Nanobody variants against an addiction module antitoxin

The target is an addiction module antitoxin from Hyphomicrobiales: MVKISELEKYDAADVLETPEDRASYLSAALEDGNPVIIRKALQAVARSIGMKAVAEAAEVSRESLYRSLGEKGNPEFSTVLKVMKAMGIGLAAIPISAEQAPSEAA

The starting nanobody, numbered sequentially along its chain: EVQLVESGGGLVQPGRSLTLSCAASGFIFHLAPMGWYRQAPGKQRELVAAIAFRKTKYADSVKGRFTISRDNAKNSIYLQMNSLRPEDTALYYCAAYDFLTRDFYWGQGTQVTVSS

Backbone model:
């Protein structure tokens, strides 16, 4: 048996406790750009809030939400937007540049 | 490519303090569970402290003396080690867990030696 690591016992959904943590988590996944990572991050954030609550706020069935965000899911972009809004997360476009604009420092 | 780079190790006297740093680079790495492990000569590698967002965990032997913290803007974690003892002497490794791939990432380690 491989020596167990305490780190592998964490589920992302169990540690995303605040809106700020959820938004930061999803932002990092979006910045990575891998659709599988993004979908898993959406699922983790939705699970951290509660799939039932998210589905109700997004006006989709819980079964549809689970399927869309599940292992084989490929949600339509409109579904992604509804889910993000239901989770209290806005979507914004930013330049790929890593540098912050000088006039926006503060 | 995920990389973990530790720093801050050294030789210190018992009762003194050190701060270890671990800088991570990679995709959503700063959101992953991270922690500090240590390995003393002849012993198995053991967890010292772990952090996942706001949840922290400590080995019993370091509770009250060590503090783990995370700076997501710098993709870094830290281990503040106070009241150091000779038994804290070990090679300290930064570690992270990728929830997508279920892989562990390890740094190269930084030596902490507590001796008179």
């Amino acid at each position: 048996m491989v020596k167990i690591s305490e780190l592998e016992k964490y589920d992302a959904a169990d540690v995303l406790e605040t809106p700020e943590d959820r938004a930061s988590y999803l932002s990092a996944a979006l910045e990575d750009g891998n659709p599988v990572i993004i979908r898993k991050a959406l699922q983790a954030v939705a699970r951290s809030i509660g799939m039932k609550a998210v589905a109700e706020a997004a006006e989709v069935s819980r079964e549809s939400l689970y399927r869309s965000l599940g292992e084989k899911g490929n949600p339509e972009f409109s579904t992604v937007l509804k889910v993000m809004k239901a989770m209290g997360i806005g979507l914004a476009a930013i330049p790929i540049s890593a540098e912050q604009a000088p006039s926006e420092a503060a | 490519e995920v990389q973990l780079v530790e720093s801050g190790g050294g030789l210190v006297q018992p009762g003194r303090s050190l701060t270890l740093s671990c800088a991570a680079s990679g995709f959503i790495f700063h959101l992953a569970p991270m922690g500090w492990y240590r390995q003393a000569p002849g012993k198995q590698r053991e967890l010292v402290a772990a952090i996942a967002f706001r949840k922290t965990k400590y080995a019993d032997s370091v509770k009250g003396r060590f503090t783990i913290s995370r700076d997501n803007a710098k993709n870094s974690i830290y281990l503040q080690m106070n009241s150091l003892r000779p038994e804290d002497t070990a090679l300290y490794y930064c570690a992270a867990y990728d929830f997508l791939t279920r892989d562990f990432y390890w740094g190269q380690g930084t030596q902490v030696t507590v001796s008179s």

Nothing here is measured in the lab: all structures and effects on binding are a model's predictions.

1. Problem: What happens when the nanobody's Phe27 goes to Asp in CDR1 and Tyr97 to Trp in CDR3? Solution: The pair is predicted to weaken binding. In the parent, Tyr97 rests against target Leu7 and Glu8, while Phe27 has no lasting target contact. The variant cannot be placed reliably, so the cause stays open.

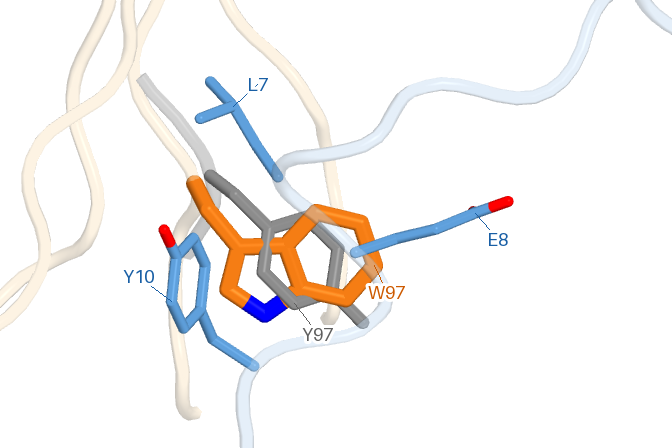
Tyr97 to Trp, overlaid on the parent's pose near target Leu7, Glu8 and Tyr10, with the old side chain gray, the new one orange and target residues blue. Each close-up shows one of several predicted models, with close polar atoms joined by dashes; some don't hold up in repeat predictions, and the text doesn't count them.

2. Problem: What about Leu31 to Val in CDR1 with Phe104 to Leu in CDR3? Solution: These swaps are predicted to strengthen binding, and this design becomes the parent. Val31 keeps leucine's contacts with target Tyr25 and Ala28. Phe104 lay against target Ser5 and Glu8, whereas Leu104 only grazes Leu7 and Glu8. Smaller side chains may fit more easily, though this design cannot separate the two.

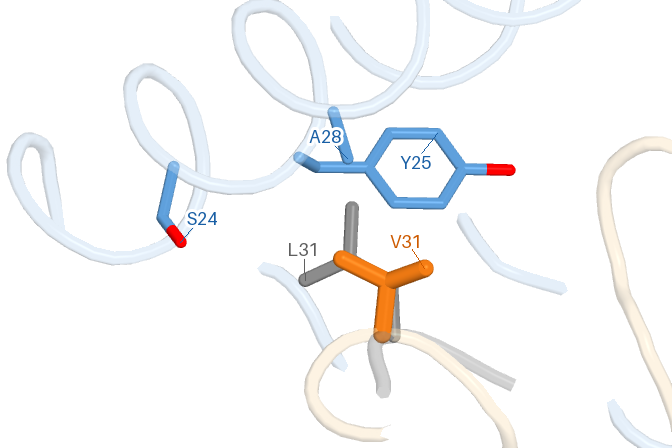
Leu31 to Val beside target Ser24, Tyr25 and Ala28.

3. Problem: How does Val31 to Ile fare alongside Ala52 to Gly in CDR2? Solution: Predicted binding weakens sharply, with no dependable pose. Isoleucine adds bulk by target Tyr25 and Ala28, and glycine removes the methyl group that meets target Tyr10 and Val15. Either could be responsible.

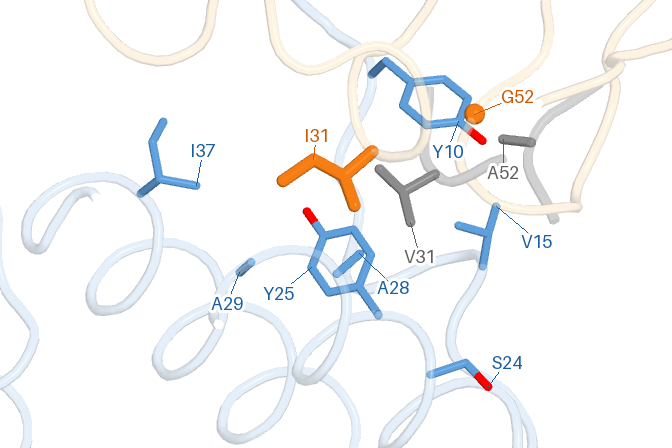
Val31 to Ile and Ala52 to Gly, with target Tyr10, Val15, Tyr25 and Ala28.

4. Problem: What follows from Val31 to Trp plus Ala95 to Phe in CDR3? Solution: The model predicts much weaker binding and settles on no clear complex. In the parent, Val31 sits against the target helix bearing Tyr25, and Ala95 brushes target Leu7. One or both sites may lack room for a large ring.

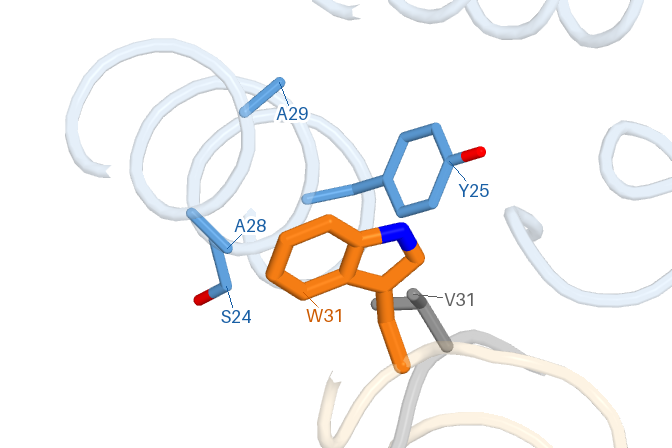
Val31 to Trp near target Ser24, Tyr25, Ala28 and Ala29.

5. Problem: What does Phe99 to Leu do in CDR3? Solution: Predicted binding is about unchanged, so the parent stays. Leucine keeps target Tyr10, Ala12 and Tyr25 but gives up Asp11 and Val15, while binder Leu104 gains contact with target Leu7. An aromatic ring seems dispensable at position 99.

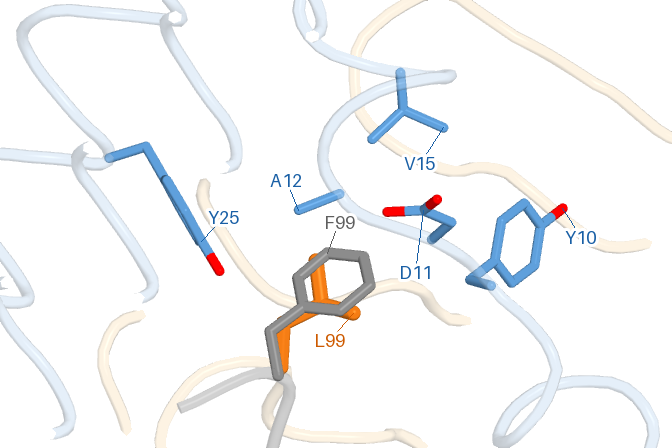
Phe99 to Leu among target Tyr10, Asp11, Ala12, Val15 and Tyr25.

6. Problem: And Arg54 to Ser in CDR2, together with Phe99 to Met? Solution: Binding is predicted to strengthen, and both swaps carry forward. Arg54's salt bridge to target Asp21 disappears, leaving serine just within reach of target Glu17. Met99 touches target Tyr10, Ala12 and Tyr25, and binder Leu104 settles onto target Leu7 and Glu8. Flexible methionine may suit this hydrophobic patch, but neither swap can take the credit alone.

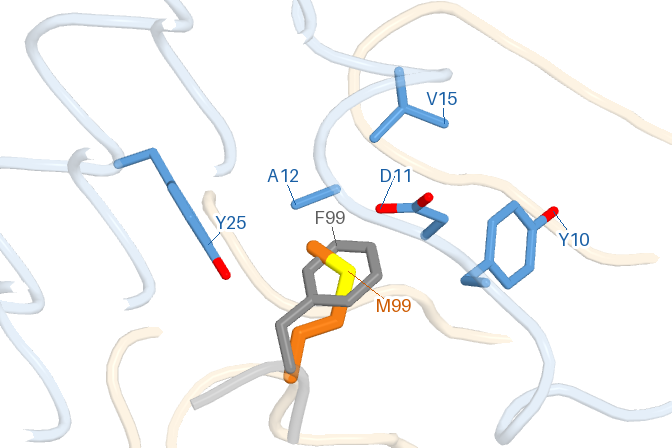
Phe99 to Met among target Tyr10, Asp11, Ala12, Val15 and Tyr25.

7. Problem: What is the effect of Ala50 to Met in CDR2? Solution: It is predicted to weaken binding greatly. Alanine touches only target Tyr10, and methionine also reaches Glu6 and Leu7. However, binder Lys57 and Met99 both lose target Tyr10, suggesting that the longer side chain disturbs the packing around that ring.

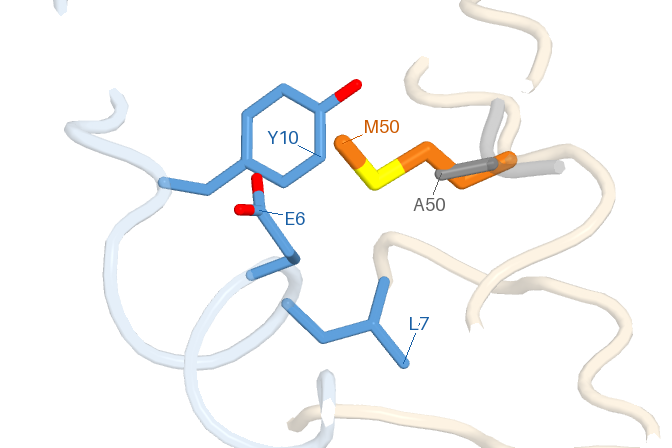
Ala50 to Met beside target Glu6, Leu7 and Tyr10.

8. Problem: How do His30 to Leu in CDR1 and Ala95 to Met perform? Solution: Modelled binding is far weaker. The parent's His30 and Ala95 only skim target Ser24 and Leu7, respectively, and the variant has no trustworthy pose, so contacts do not explain the drop.

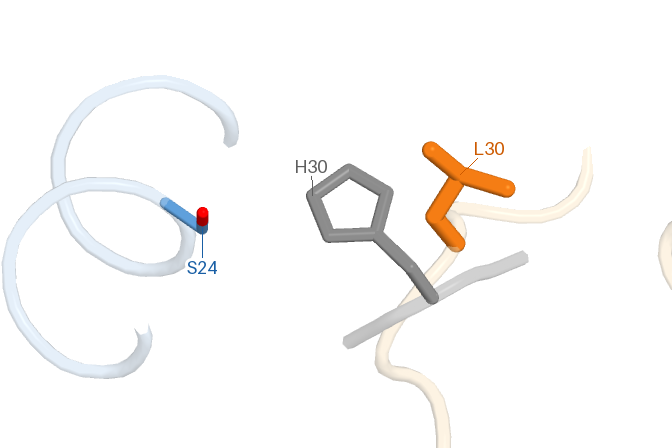
His30 to Leu, overlaid on the parent's pose near target Ser24.

9. Problem: What if CDR2 takes both Ala50 to Phe and Lys55 to Tyr? Solution: Binding is expected to weaken greatly, and the pose is uncertain. Lys55 lies along target Val15 and forms a salt bridge with Glu17, which neutral tyrosine cannot replace. Phenylalanine may also crowd target Tyr10.

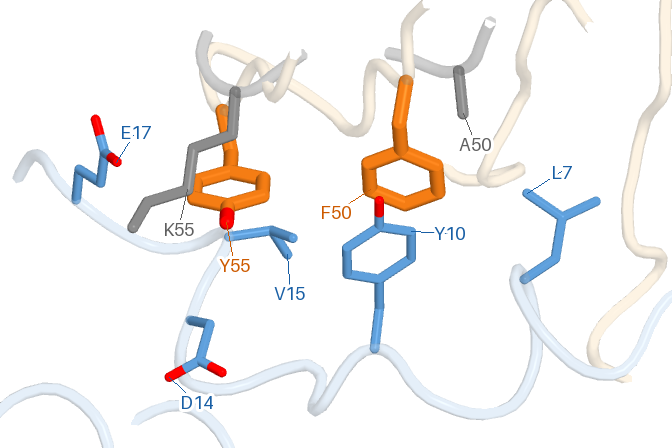
Lys55 to Tyr and Ala50 to Phe, with target Leu7, Tyr10, Val15 and Glu17.

10. Problem: Where do Ile28 to Leu in CDR1 and Lys55 to Ala lead? Solution: To much weaker predicted binding. Leu28 loses isoleucine's hold on target Ala28. Ala55 forfeits the salt bridge to target Glu17 and scarcely reaches Tyr10 and Val15. Binder Leu104 also leaves target Leu7 and Glu8. A new hydrogen bond from binder Tyr37 to target Ser5 apparently cannot compensate.

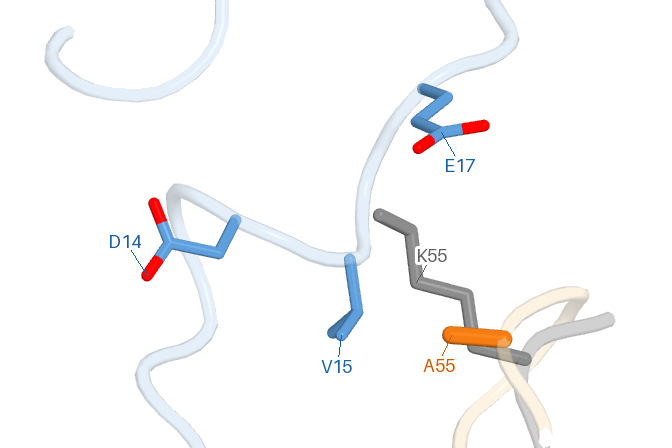
Lys55 to Ala near target Asp14, Val15 and Glu17.

11. Problem: What comes of pairing Ala50 to Met with Phe53 to Tyr in CDR2? Solution: The pair is predicted to weaken binding substantially. Tyr53 keeps target Leu16, Asp21 and Tyr25 but loses Val15. Met50 adds target Leu7, while binder Lys57 and Met99 again lose target Tyr10. Met50 is costly by itself, so tyrosine's share is unclear.

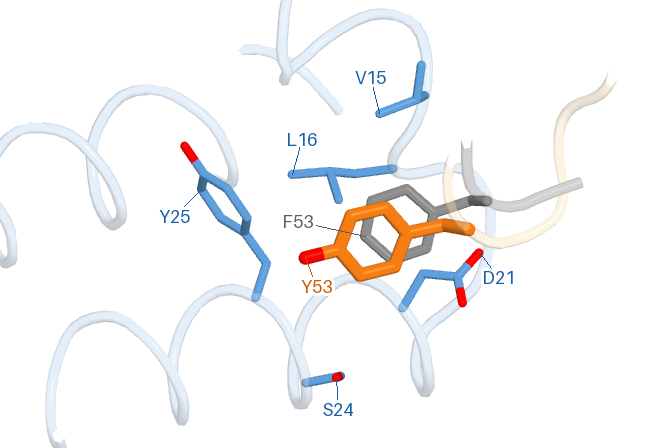
Phe53 to Tyr among target Val15, Leu16, Asp21 and Tyr25.

12. Problem: How does Ile28 to Thr compare with the parent? Solution: Predicted binding holds roughly level, and the swap is not kept. Both side chains contact target Ala28. Threonine is branched like isoleucine, which may be enough for this small contact.

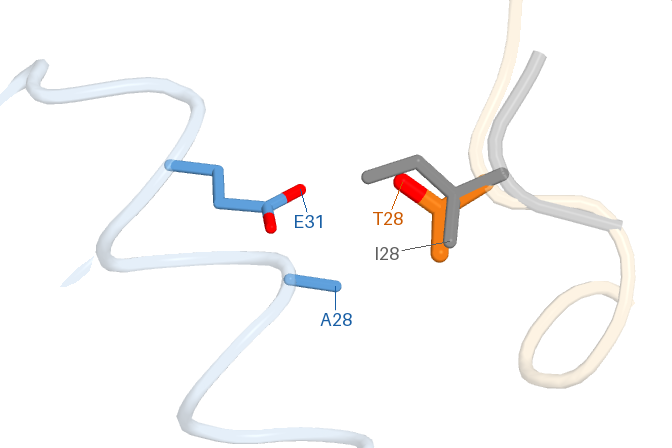
Ile28 to Thr near target Ala28 and Glu31.

13. Problem: What does Pro33 to Ala do in CDR1? Solution: It is predicted to strengthen binding, giving a new parent. Alanine touches target Tyr10 as proline did, so the differences lie elsewhere. Binder His30 now rests on target Ser24 and hydrogen bonds to its backbone, and binder Tyr97 gains target Tyr10. Meanwhile binder Val31 loses target Ala28, and binder Met99 loses target Tyr10. Removing proline's rigid ring may let the loop settle more favorably.

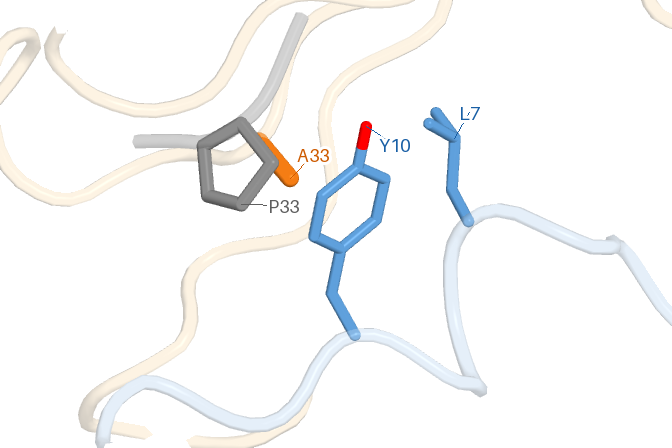
Pro33 to Ala beside target Leu7 and Tyr10.

14. Problem: What about Phe53 to Asn? Solution: Computed binding weakens steeply. Phenylalanine nestles among target Val15, Leu16, Asp21 and Tyr25, whereas asparagine hydrogen bonds to Asp21 and the Val15 backbone. Binder Ser54 and Lys55 gain hydrogen bonds too, while His30 and Tyr37 each lose one. The new polar contacts seem a poor trade for a ring covering a largely hydrophobic patch.

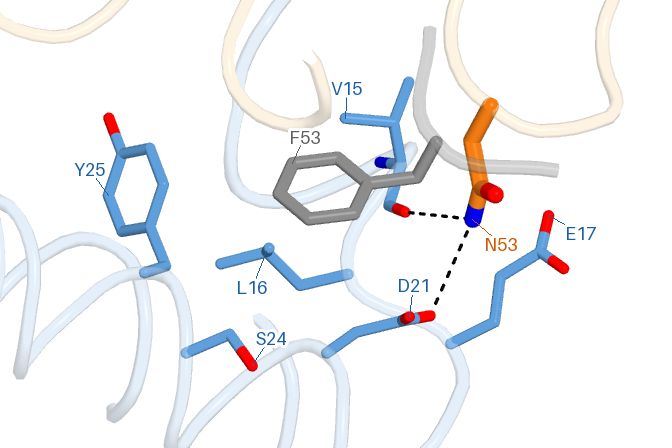
Phe53 to Asn among target Val15, Leu16, Asp21 and Tyr25.

15. Problem: How does CDR3 respond to Tyr97 to Thr and Thr101 to Ile? Solution: The swaps are predicted to weaken binding greatly. Tyr97 spans target Leu7, Glu8 and Tyr10, but threonine reaches only Leu7. Position 101 grazes target Ile37 either way, and binder Ile28 and His30 lose their contacts with the target helix. The missing ring is a plausible cause, though it is not tested alone.

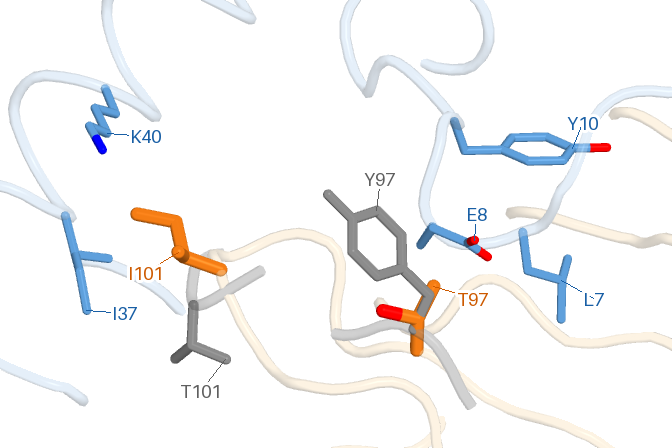
Tyr97 to Thr and Thr101 to Ile, with target Leu7, Glu8, Tyr10 and Ile37.

16. Problem: What happens with Val31 to Leu, which restores the starting residue? Solution: The model predicts far weaker binding. Leucine keeps target Tyr25 and adds Ala28, and a few other contacts appear. Yet binder His30 loses its hydrogen bond to the target Ser24 backbone, binder Met99 loses its backbone bond to target Tyr25, and binder Tyr97 leaves target Tyr10. The longer side chain may nudge neighboring loops out of position.

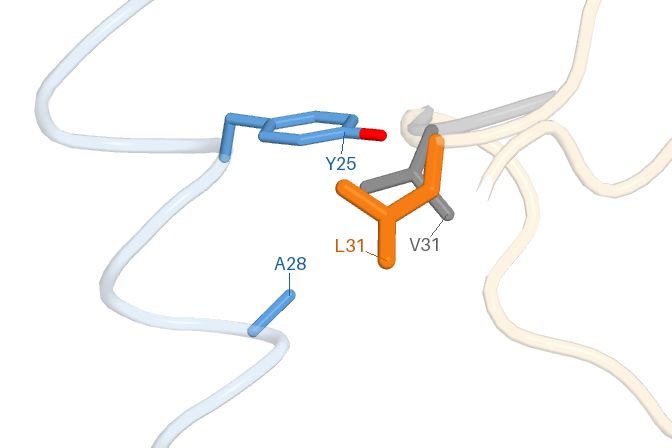
Val31 to Leu beside target Tyr25 and Ala28.

17. Problem: What results from Phe53 to Asn combined with Tyr97 to Trp? Solution: Binding is predicted to weaken sharply. Asn53 again trades hydrophobic packing for hydrogen bonds to target Asp21 and the Val15 backbone. Trp97 holds target Leu7 and Glu8 but misses Tyr10, and binder Ala52 loses target Val15. Asn53 alone could account for the drop.

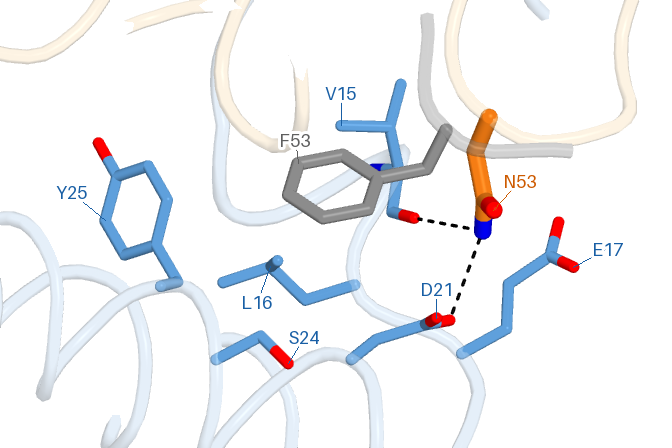
Phe53 to Asn near target Val15, Leu16, Glu17, Asp21 and Tyr25.

Design 13 ranks best overall and is predicted to bind far more strongly than the start, with a confidently modelled interface. It carries Leu31 to Val, Pro33 to Ala, Arg54 to Ser, Phe99 to Met and Phe104 to Leu: EVQLVESGGGLVQPGRSLTLSCAASGFIFHVAAMGWYRQAPGKQRELVAAIAFSKTKYADSVKGRFTISRDNAKNSIYLQMNSLRPEDTALYYCAAYDMLTRDLYWGQGTQVTVSS

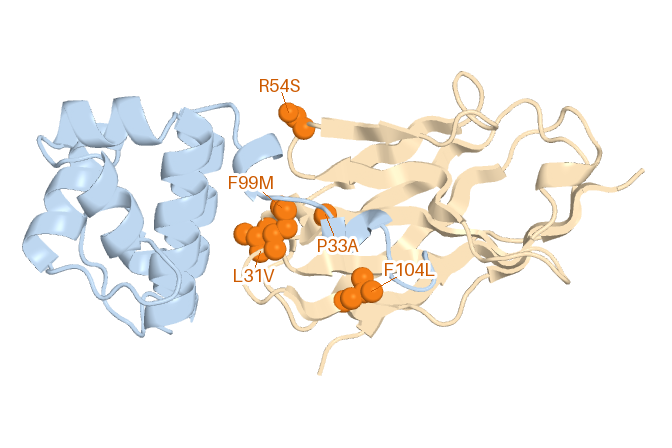
The final complex, with the target pale blue, the binder pale orange and side chains that differ from the start as orange spheres.

The predictions favor a binder that covers the target's Leu7, Tyr10, Val15 and Tyr25 with closely fitting hydrophobic side chains. The clearest preferences on the nanobody are phenylalanine at 53 and small residues at 31 (valine), 33 and 50 (both alanine). Position 99 accepts phenylalanine, leucine or methionine, and 28 accepts isoleucine or threonine.

Paired swaps give less certain support to binder Tyr97 and Leu104 over target Leu7 and Glu8, and to binder Lys55 opposite target Glu17. The nanobody's Tyr37 hydrogen bonds to target residues 5 to 7, and its Leu100 lies between target Tyr25 and Ile37, though neither is varied. The predictions argue against adding bulk at 31 or 50, and against trading the ring at 53 for a small polar side chain, even when those swaps create new contacts.